# Designing a minibinder for a C-CAP/cofactor C-like domain

The target is a C-CAP/cofactor C-like domain-containing protein from Protostomia.

Target sequence: MKENYKGNKEITVNVNQIKESIYIYKCTDSVVNVKGKTNSIVLDNCNKTALLFESVISSVDVVNCQRVQVQVTGLMPTINIDKTDGCQVYLSEESKSAEIITAKSSEMNILVPSSDGDYTEYAVPEQFKTTFTGKGLTTTVNDLA

Starting binder: QPSRKIVLIFEPDEGDEDEKRFLRDFFDELKDMDFEFEVEEDDDGDEDFIFRMDDEKFREFMRRLKEFEKKLKR

Predicted starting complex, target first:
């Protein structure tokens, strides 16, 4: 759960139709609350901004952001995090199987609800080891770095 | 396939009256794009822009908005 909402600008978006997609651009020190089920949501160039939403059919994209938080209460099949430094993703019971796809990003954590009502926090890998196999490349997570 | 509606939220710089006037002229120029928009103003007079448009209009809107942002830098 986010720890400090005081002083943040709060924006509420009501989804009129499930086919709508939400595009959040250049928000700072904001909390965006998306009510209803939507096709997809994008955070683009946001800073110190939290996205709270119910469900998406497709995906959430976090691109060119800094110090953002994403909290889903329903379904989220996929979240893409690209060119972003500082992203905390709070999953729901229904979204525990979400695919988390990352590129060019750092300081990413996934928070998974546990049976005792708390969250368990997992860091997303940021370091990889690639070696030539004689016919191609093989890449693994470099946990010991 | 059904056209998607994009809801765009963006926050112009607070207190920049030149930017606010340019945005009003920009929106006037874009009236023929057949989109819906809402302008929210809080107690401080800050404005949030919420727009609803289809995919084609969204791409054109964002293209023009980014050009506008380049013109304001300098």
């Amino acid at each position: 759960m986010k720890e400090n909402y005081k002083g943040n600008k709060e924006i509420t978006v009501n989804v009129n139709q499930i086919k709508e997609s939400i595009y959040i651009y250049k928000c700072t020190d904001s909390v965006v609350n998306v009510k209803g089920k939507t096709n997809s949501i994008v955070l683009d160039n946001c800073n110190k901004t939290a996205l709270l939403f119910e469900s998406v059919i497709s995906s959430v994209d976090v691109v060119n952001c800094q110090r953002v938080q994403v909290q889903v209460t329903g379904l989220m099949p996929t979240i893409n995090i690209d060119k972003t430094d500082g992203c905390q993703v709070y999953l729901s019971e229904e979204s525990k199987s979400a695919e988390i796809i990352t590129a060019k990003s750092s300081e990413m954590n996934i928070l998974v609800p546990s049976s005792d009502g708390d969250y368990t926090e997992y860091a997303v890998p940021e370091q990889f080891k690639t070696t030539f196999t004689g016919k191609g490349l093989t890449t693994t997570v470099n946990d010991l770095a | 396939q059904p056209s998607r509606k994009i809801v765009l939220i963006f926050e112009p710089d607070e207190g920049d009256e030149d930017e606010k006037r340019f945005l009003r002229d920009f929106f006037d120029e874009l009236k023929d794009m057949d989109f819906e928009f809402e302008v929210e103003e809080d107690d401080d007079g800050d404005e949030d822009f919420i727009f609803r448009m289809d995919d084609e209009k969204f791409r054109e809107f964002m293209r023009r908005l980014k050009e506008f942002e380049k013109k304001l830098k300098r």

All structures and binding effects described here are computational predictions, not experimental observations.

## 1. R4E and R52S

Computed against the starting design, the first incumbent, R4E with R52S is negative for binding. In the binder's third strand, Arg52 forms a salt bridge with target Glu20 and a hydrogen bond to the backbone of target Asn14. Serine, short and uncharged, keeps neither. Loop residue Glu4 packs against target Lys19, whereas Arg4 only grazes target Ser21, but this apparently does not compensate. The starting design stays.

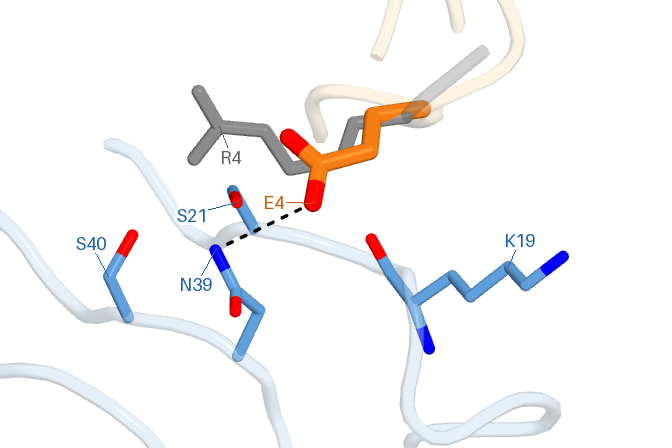
R4E near target Lys19, Ser21, Asn39 and Ser40, with the old side chain gray, the new one orange and target residues blue. Here and below, any dashes link polar atoms that lie close in one sampled model; some don't hold up in repeat predictions, and the text doesn't count them.

## 2. E11K and E47Q

With E11K and E47Q, predicted affinity holds steady, and the incumbent stays. Reversing the charge at position 11, in the binder's first strand, replaces a salt bridge to target Lys9 with a like-charge encounter. However, Lys11 packs against target Lys9 and Cys27 and hydrogen-bonds to target Ser30, which may offset the repulsion. Gln47 gives up only a marginal contact.

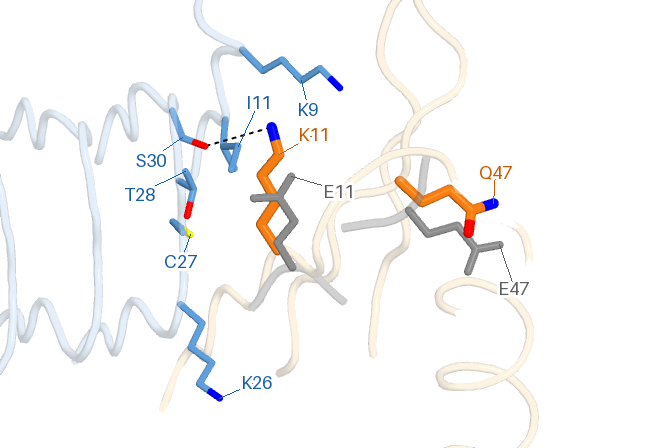
E11K and E47Q, with target Lys9, Ile11, Cys27 and Ser30 among the residues shown.

## 3. R52Q and M62I

Once R52Q and M62I are made, the binder is predicted to grip more loosely than the incumbent, and the pair is discarded. The complex cannot be modelled with confidence, so the new contacts are unknown. Glutamine lacks the charge that pairs Arg52 with target Glu20. In the binder's second helix, branched isoleucine may fit target Tyr25 less well than flexible Met62 does. Either could be responsible.

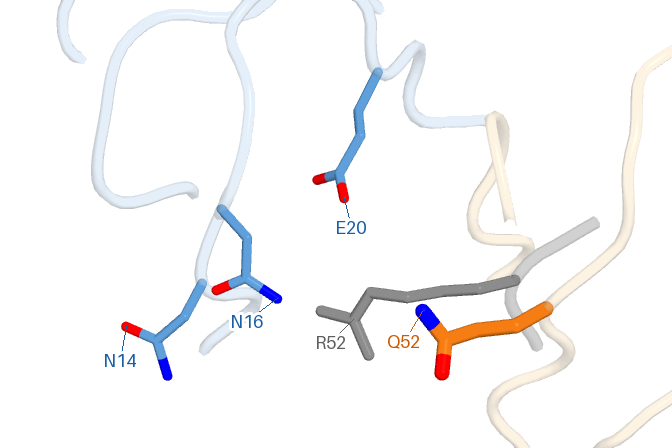
R52Q beside target Asn14, Asn16 and Glu20.

## 4. E11W and R52Y

One would expect the E11W/R52Y variant to bind about as tightly as the incumbent, which remains. Trp11 merely brushes target Lys9, and Tyr52 finds no stable partner, so both original salt bridges disappear. The binder also shifts, and its Met62 leaves target Tyr25. These losses do not explain the neutral result, but they suggest that neither salt bridge is indispensable.

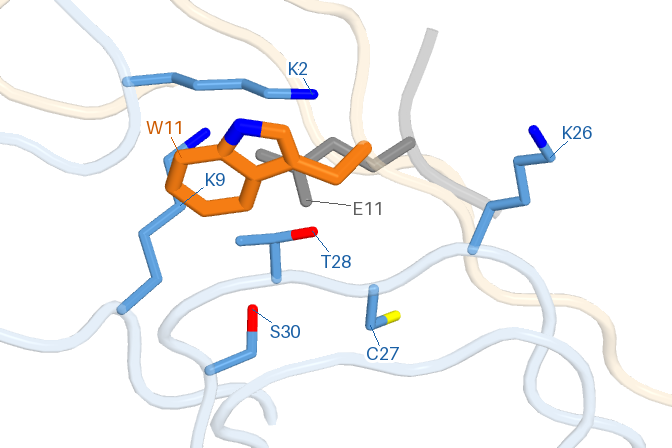
E11W near target Lys9, Lys26, Cys27, Thr28 and Ser30.

## 5. S3N and V7P

In the S3N/V7P variant, predicted binding is far weaker than in the incumbent, and neither mutation is kept. Binder Val7 packs against target Ile22 and makes backbone hydrogen bonds with target Ser21 and Tyr23, pairing the binder's first strand with a target strand. Proline has no amide hydrogen to donate and fits poorly in a sheet. It is a likelier culprit than the change at loop residue Ser3, which only skims target Lys19, though no reliable structure emerges to check this.

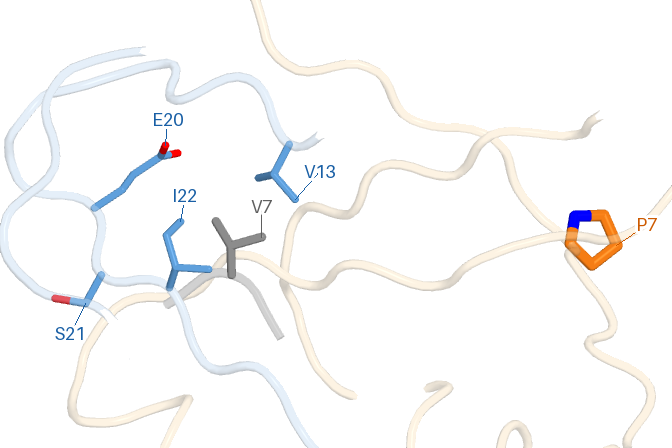
V7P laid onto the earlier design's pose, beside target Val13, Glu20, Ser21 and Ile22.

## 6. S3G and V7I

The computed effect of S3G with V7I is positive for binding. Ile7 preserves the strand pairing and the packing on target Ile22, while its extra carbon extends contact to target Val13 and Glu20. Gly3 makes a backbone hydrogen bond to target Lys19, perhaps because glycine lets the loop bend more freely. Either gain could matter, and both mutations pass into the new incumbent.

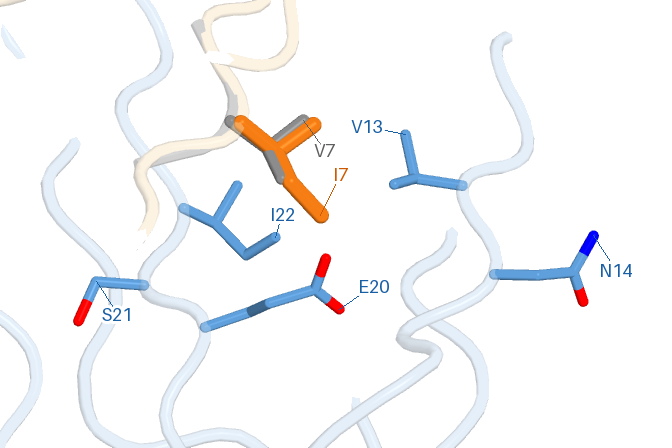
V7I among target Val13, Asn14, Glu20, Ser21 and Ile22.

## 7. E11Y and D42E

Modifying the binder through E11Y and D42E leaves predicted affinity about level, so the incumbent stands. Its Glu11 has a salt bridge to target Lys9 and hydrogen bonds to target Ser30 and the Thr28 backbone. Tyr11 packs against target Lys9, Ile11 and Cys27 and bonds to Thr28 through its own backbone. Added packing seems to balance the lost polar contacts. Glu42, in the binder's second strand, scarcely reaches target Lys9.

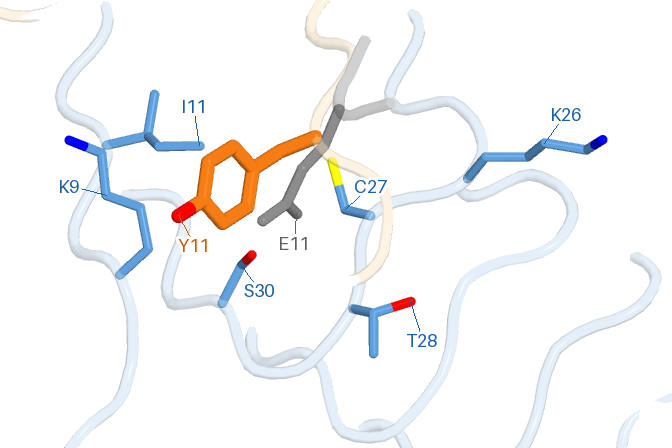
E11Y with target Lys9, Ile11, Cys27, Thr28 and Ser30.

## 8. L8Q and E11V

With L8Q and E11V in place, the modelled grip is looser than the incumbent's, and both are dropped. Leu8, in the binder's pairing strand, lies against target Tyr23, whereas polar glutamine makes only glancing contact. Val11 packs on target Lys9, Ile11 and Cys27 but loses glutamate's salt bridge and hydrogen bonds. Since other replacements at position 11 have been tolerated, suspicion leans toward position 8.

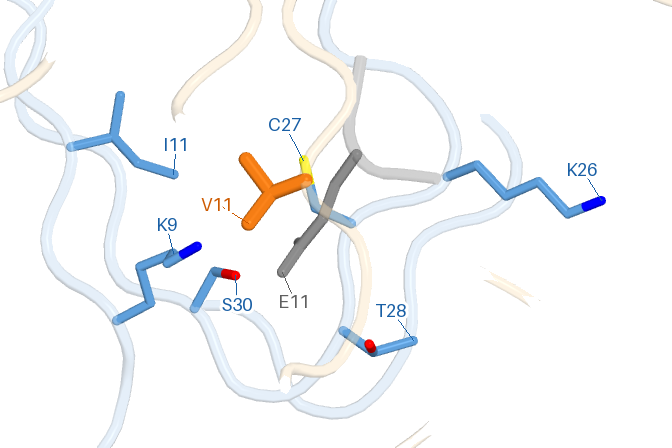
E11V facing target Lys9, Ile11, Cys27, Thr28 and Ser30.

## 9. L8A and F58T

The L8A/F58T variant is expected to bind far more weakly than the incumbent and is set aside. Binder Leu8 and second-helix Phe58 both pack against target Tyr23. Shrinking them together probably strips that ring of its hydrophobic cover and may loosen the binder's own core. The predicted arrangement is too uncertain to assign new contacts.

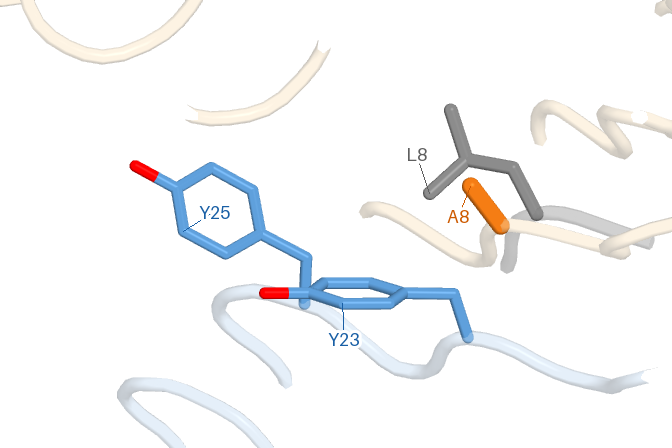
L8A beside target Tyr23 and Tyr25.

## 10. I9A and E11A

In the I9A/E11A variant, the computed association is weaker, so the incumbent is retained. Ala9 keeps the backbone hydrogen bonds to target Tyr23 and Tyr25 but loses isoleucine's packing on target Ile11, Val13 and Ile24. Ala11 gives up the salt bridge to target Lys9, although binder Glu14 supplies another. Strand pairing seems to need hydrophobic side chains to support it, though Ala11 may share the cost.

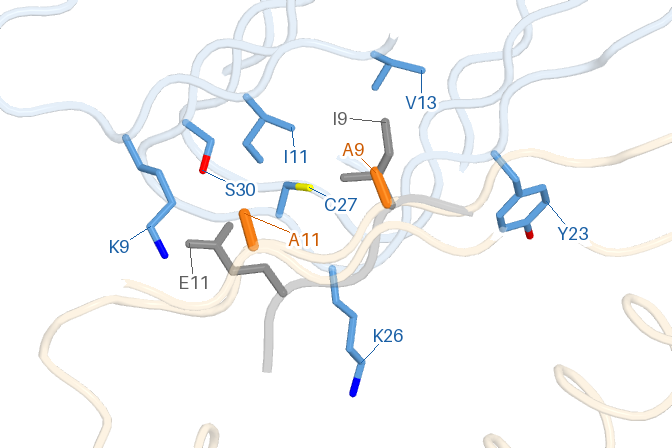
E11A and I9A, with target Lys9, Ile11, Val13, Tyr23 and Cys27 among the residues shown.

## 11. I6K and E19Y

Computed against the incumbent, I6K with E19Y is flat for binding and is not adopted. In the binder's first strand, Ile6 lightly touches target Ser21 and Tyr23, and Lys6 packs on Ser21. In its first helix, Glu19 only grazes target Lys26, and Tyr19 is similarly marginal near target Tyr25 and Lys26. Little is gained or lost at these peripheral sites.

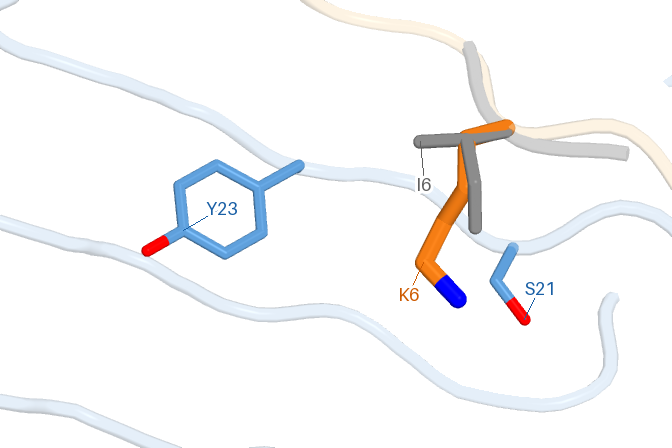
I6K next to target Ser21 and Tyr23.

## 12. F58I and L65K

Through F58I and L65K, predicted affinity falls sharply, and the incumbent stays. Both sites lie in the binder's second helix, where Phe58 covers target Tyr23 and Leu65 covers target Tyr25. Isoleucine lacks phenylalanine's broad ring, and lysine brings charge to a hydrophobic contact. Damaged packing on the two tyrosines is plausible, but there is no trustworthy model of the complex to confirm it.

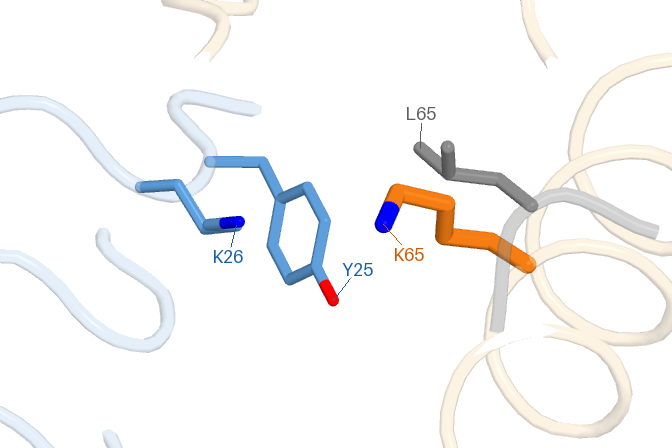
L65K near target Tyr25 and Lys26.

## 13. F10Q and E69D

After F10Q and E69D, the binder is predicted to hold on about as tightly as the incumbent, which remains. First-strand Phe10 packs on target Tyr25 and Lys26. As the binder shifts, Gln10 instead contacts target Cys27 and hydrogen-bonds to target Ser30 and the Thr28 backbone, possibly making up for the lost ring. In the second helix, Asp69 preserves glutamate's hydrogen bond to target Tyr25 and salt bridge to target Lys26.

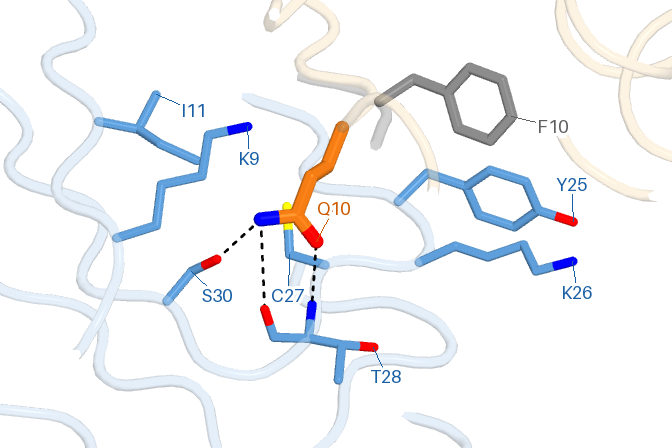
F10Q with target Tyr25, Lys26, Cys27, Thr28 and Ser30 among its surroundings.

## 14. D48Y and K57L

One would expect the D48Y/K57L variant to bind more tightly, and it becomes the incumbent. In the binder's third strand, Tyr48 gives up aspartate's salt bridge and packing with target Lys9 but keeps contact with target Ile11, a hydrophobic partner better suited to a ring. Binder Glu11 gains a backbone hydrogen bond with target Tyr25, and binder Asp13 a salt bridge with target Lys26. Leu57 has no stable target contact but might stabilize the second helix. The two contributions cannot be separated.

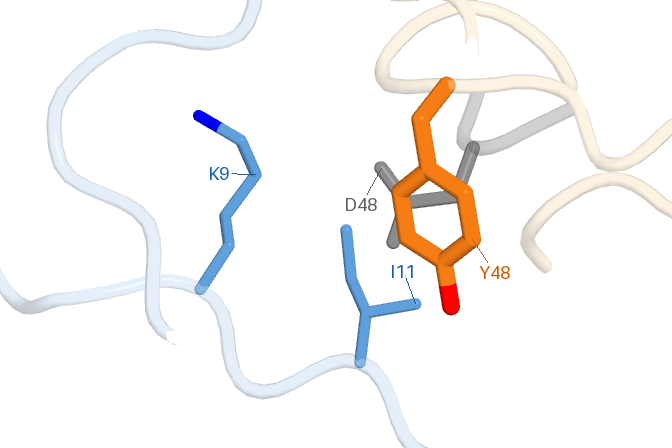
D48Y beside target Lys9 and Ile11.

## 15. F10L and E11Y

In the F10L/E11Y variant, modelled binding is far weaker, and the incumbent is kept. Leu10 still packs on target Tyr25 but no longer on Lys26. Tyr11 packs broadly, yet loses the salt bridge to target Lys9 and the hydrogen bonds to the target's Tyr25 and Thr28 backbone. Binder Asp13 also loses its salt bridge. E11Y was tolerated alongside D42E when binder Asp48 could still pair with target Lys9, so its cost may depend on context.

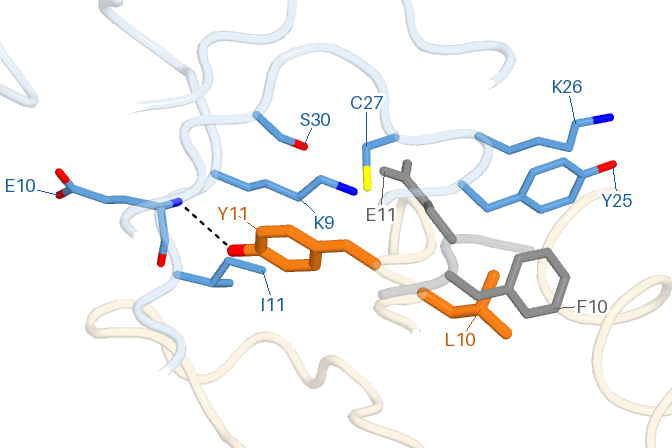
E11Y and F10L, with target Lys9, Ile11, Tyr25, Lys26, Cys27 and Ser30.

## 16. K5R and E11Y

The computed effect of K5R with E11Y is negative for binding, and neither is retained. In the binder's first strand, Arg5 keeps the backbone hydrogen bond to target Ser21. Tyr11 again sacrifices glutamate's polar contacts, and binder Asp13 again parts from target Lys26. The repetition implicates E11Y in this background, while the larger drop in variant 15 suggests that F10L adds a penalty.

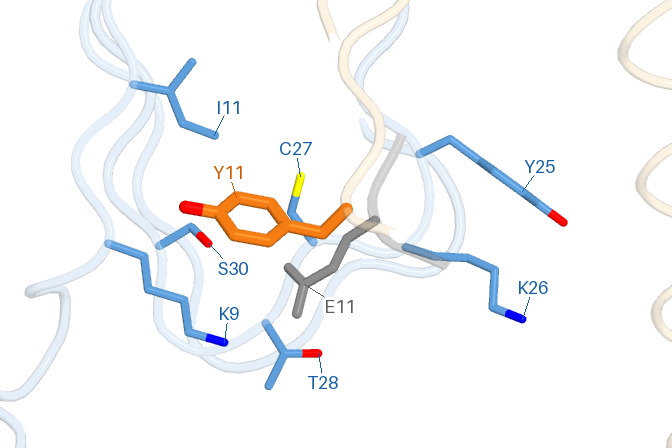
E11Y amid target Lys9, Ile11, Tyr25, Lys26, Cys27 and Thr28.

## 17. R4Q and L8Y

With R4Q and L8Y, predicted affinity drops steeply, leaving the incumbent in place. Locally both look useful: Gln4 hydrogen-bonds to target Ser21, and Tyr8 reaches target Tyr25 as well as Tyr23. Farther along the strand, however, binder Glu11 loses its backbone bond to target Tyr25 and its packing on target Cys27. The bulkier ring may disturb the strand's seating, although the contacts do not fully explain so large a loss.

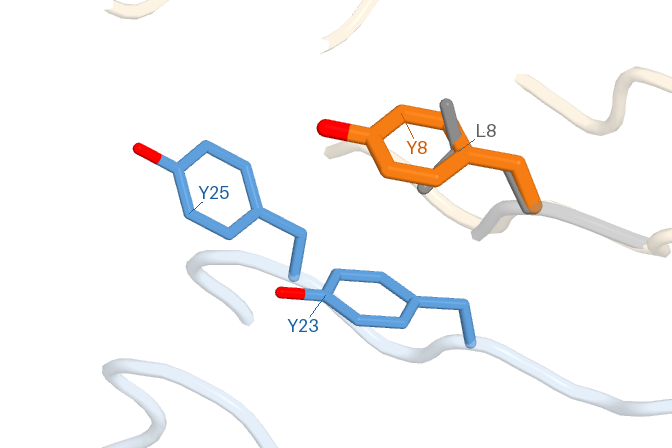
L8Y against target Tyr23 and Tyr25.

## 18. E19L and R52N

Once E19L and R52N are introduced, the predicted grip loosens, and the pair is rejected. In this incumbent, binder Glu19 forms a salt bridge with target Lys26, and binder Arg52 hydrogen-bonds to the target's Asn14 backbone. Neither replacement keeps a stable contact. Binder Asp13 also loses target Lys26, and a new salt bridge from binder Asp46 to target Lys9 apparently cannot compensate.

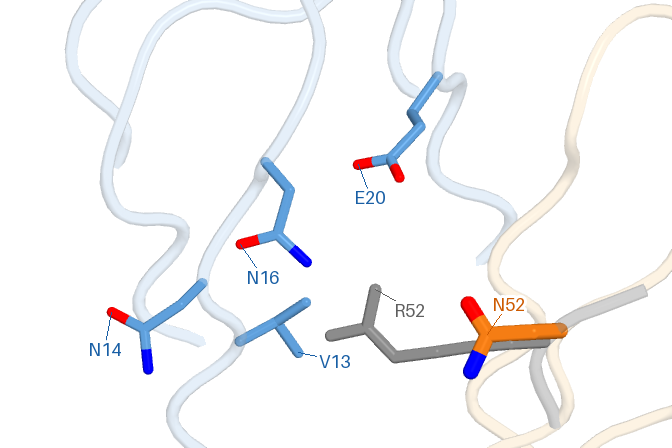
R52N near target Val13, Asn14, Asn16 and Glu20.

## 19. L23T and L30K

The L23T/L30K variant is expected to bind more tightly than the incumbent and replaces it. Both positions lie in the binder's first helix, and neither makes a stable target contact before or after. Elsewhere, binder Asp42 gains a salt bridge to target Lys9, and binder Tyr48 packs against that lysine, while binder Phe10 and Glu47 each lose a packing contact. The effect is presumably indirect, and the contacts do not reveal its cause.

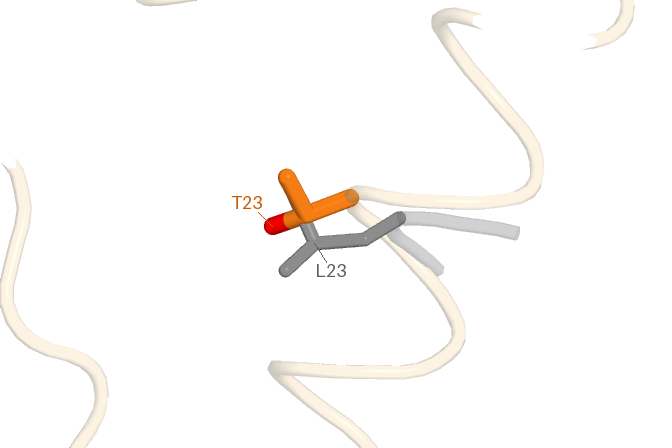
L23T, with no target residue close enough to be drawn.

## The final design

The best design is variant 19, which carries S3G, V7I, L23T, L30K, D48Y and K57L. Its interface is modelled with confidence, and its predicted binding is far stronger than that of the starting design.

Final binder: QPGRKIILIFEPDEGDEDEKRFTRDFFDEKKDMDFEFEVEEDDDGDEYFIFRMDDELFREFMRRLKEFEKKLKR

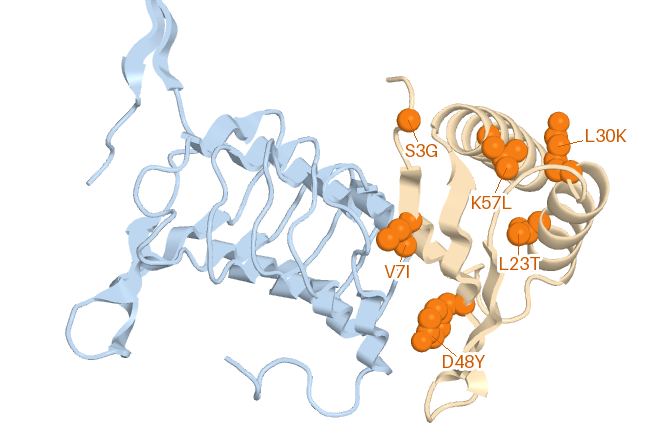
The whole final complex, with the target pale blue, the binder pale orange and side chains that differ from the start as orange spheres.

## What the target wants from a binder

Because mutations come in pairs, preferences at single positions are inferences. Above all, the predictions favor a binder strand whose positions 5, 7, 9 and 11 pair with the backbone of target Ser21, Tyr23 and Tyr25. Isoleucines at 7 and 9 suit the hydrophobic patch of target Ile11, Val13, Ile22 and Ile24, with Tyr48 adding cover on Ile11. Proline in this strand and alanine at 9 are best avoided.

The predictions also favor close-fitting hydrophobic cover for the target's two tyrosines: binder Leu8 and Phe58 on Tyr23, Phe10 and Leu65 on Tyr25, and Met62 on both. Every variant that changes Leu8, Phe58, Met62 or Leu65 fares worse, whether the replacement is smaller, bulkier, differently shaped or polar. Position 10 can accept glutamine when the binder shifts.

Around this core, the models favor complementary charges: binder Glu11 and Asp42 for target Lys9, binder Asp13, Glu19 and Glu69 for target Lys26, binder Arg52 for target Glu20, and binder Lys66 for target Asp44. Some of these are replaceable, but shorter neutral residues at 52 are disfavored, as is tyrosine at 11 once Asp48 is gone.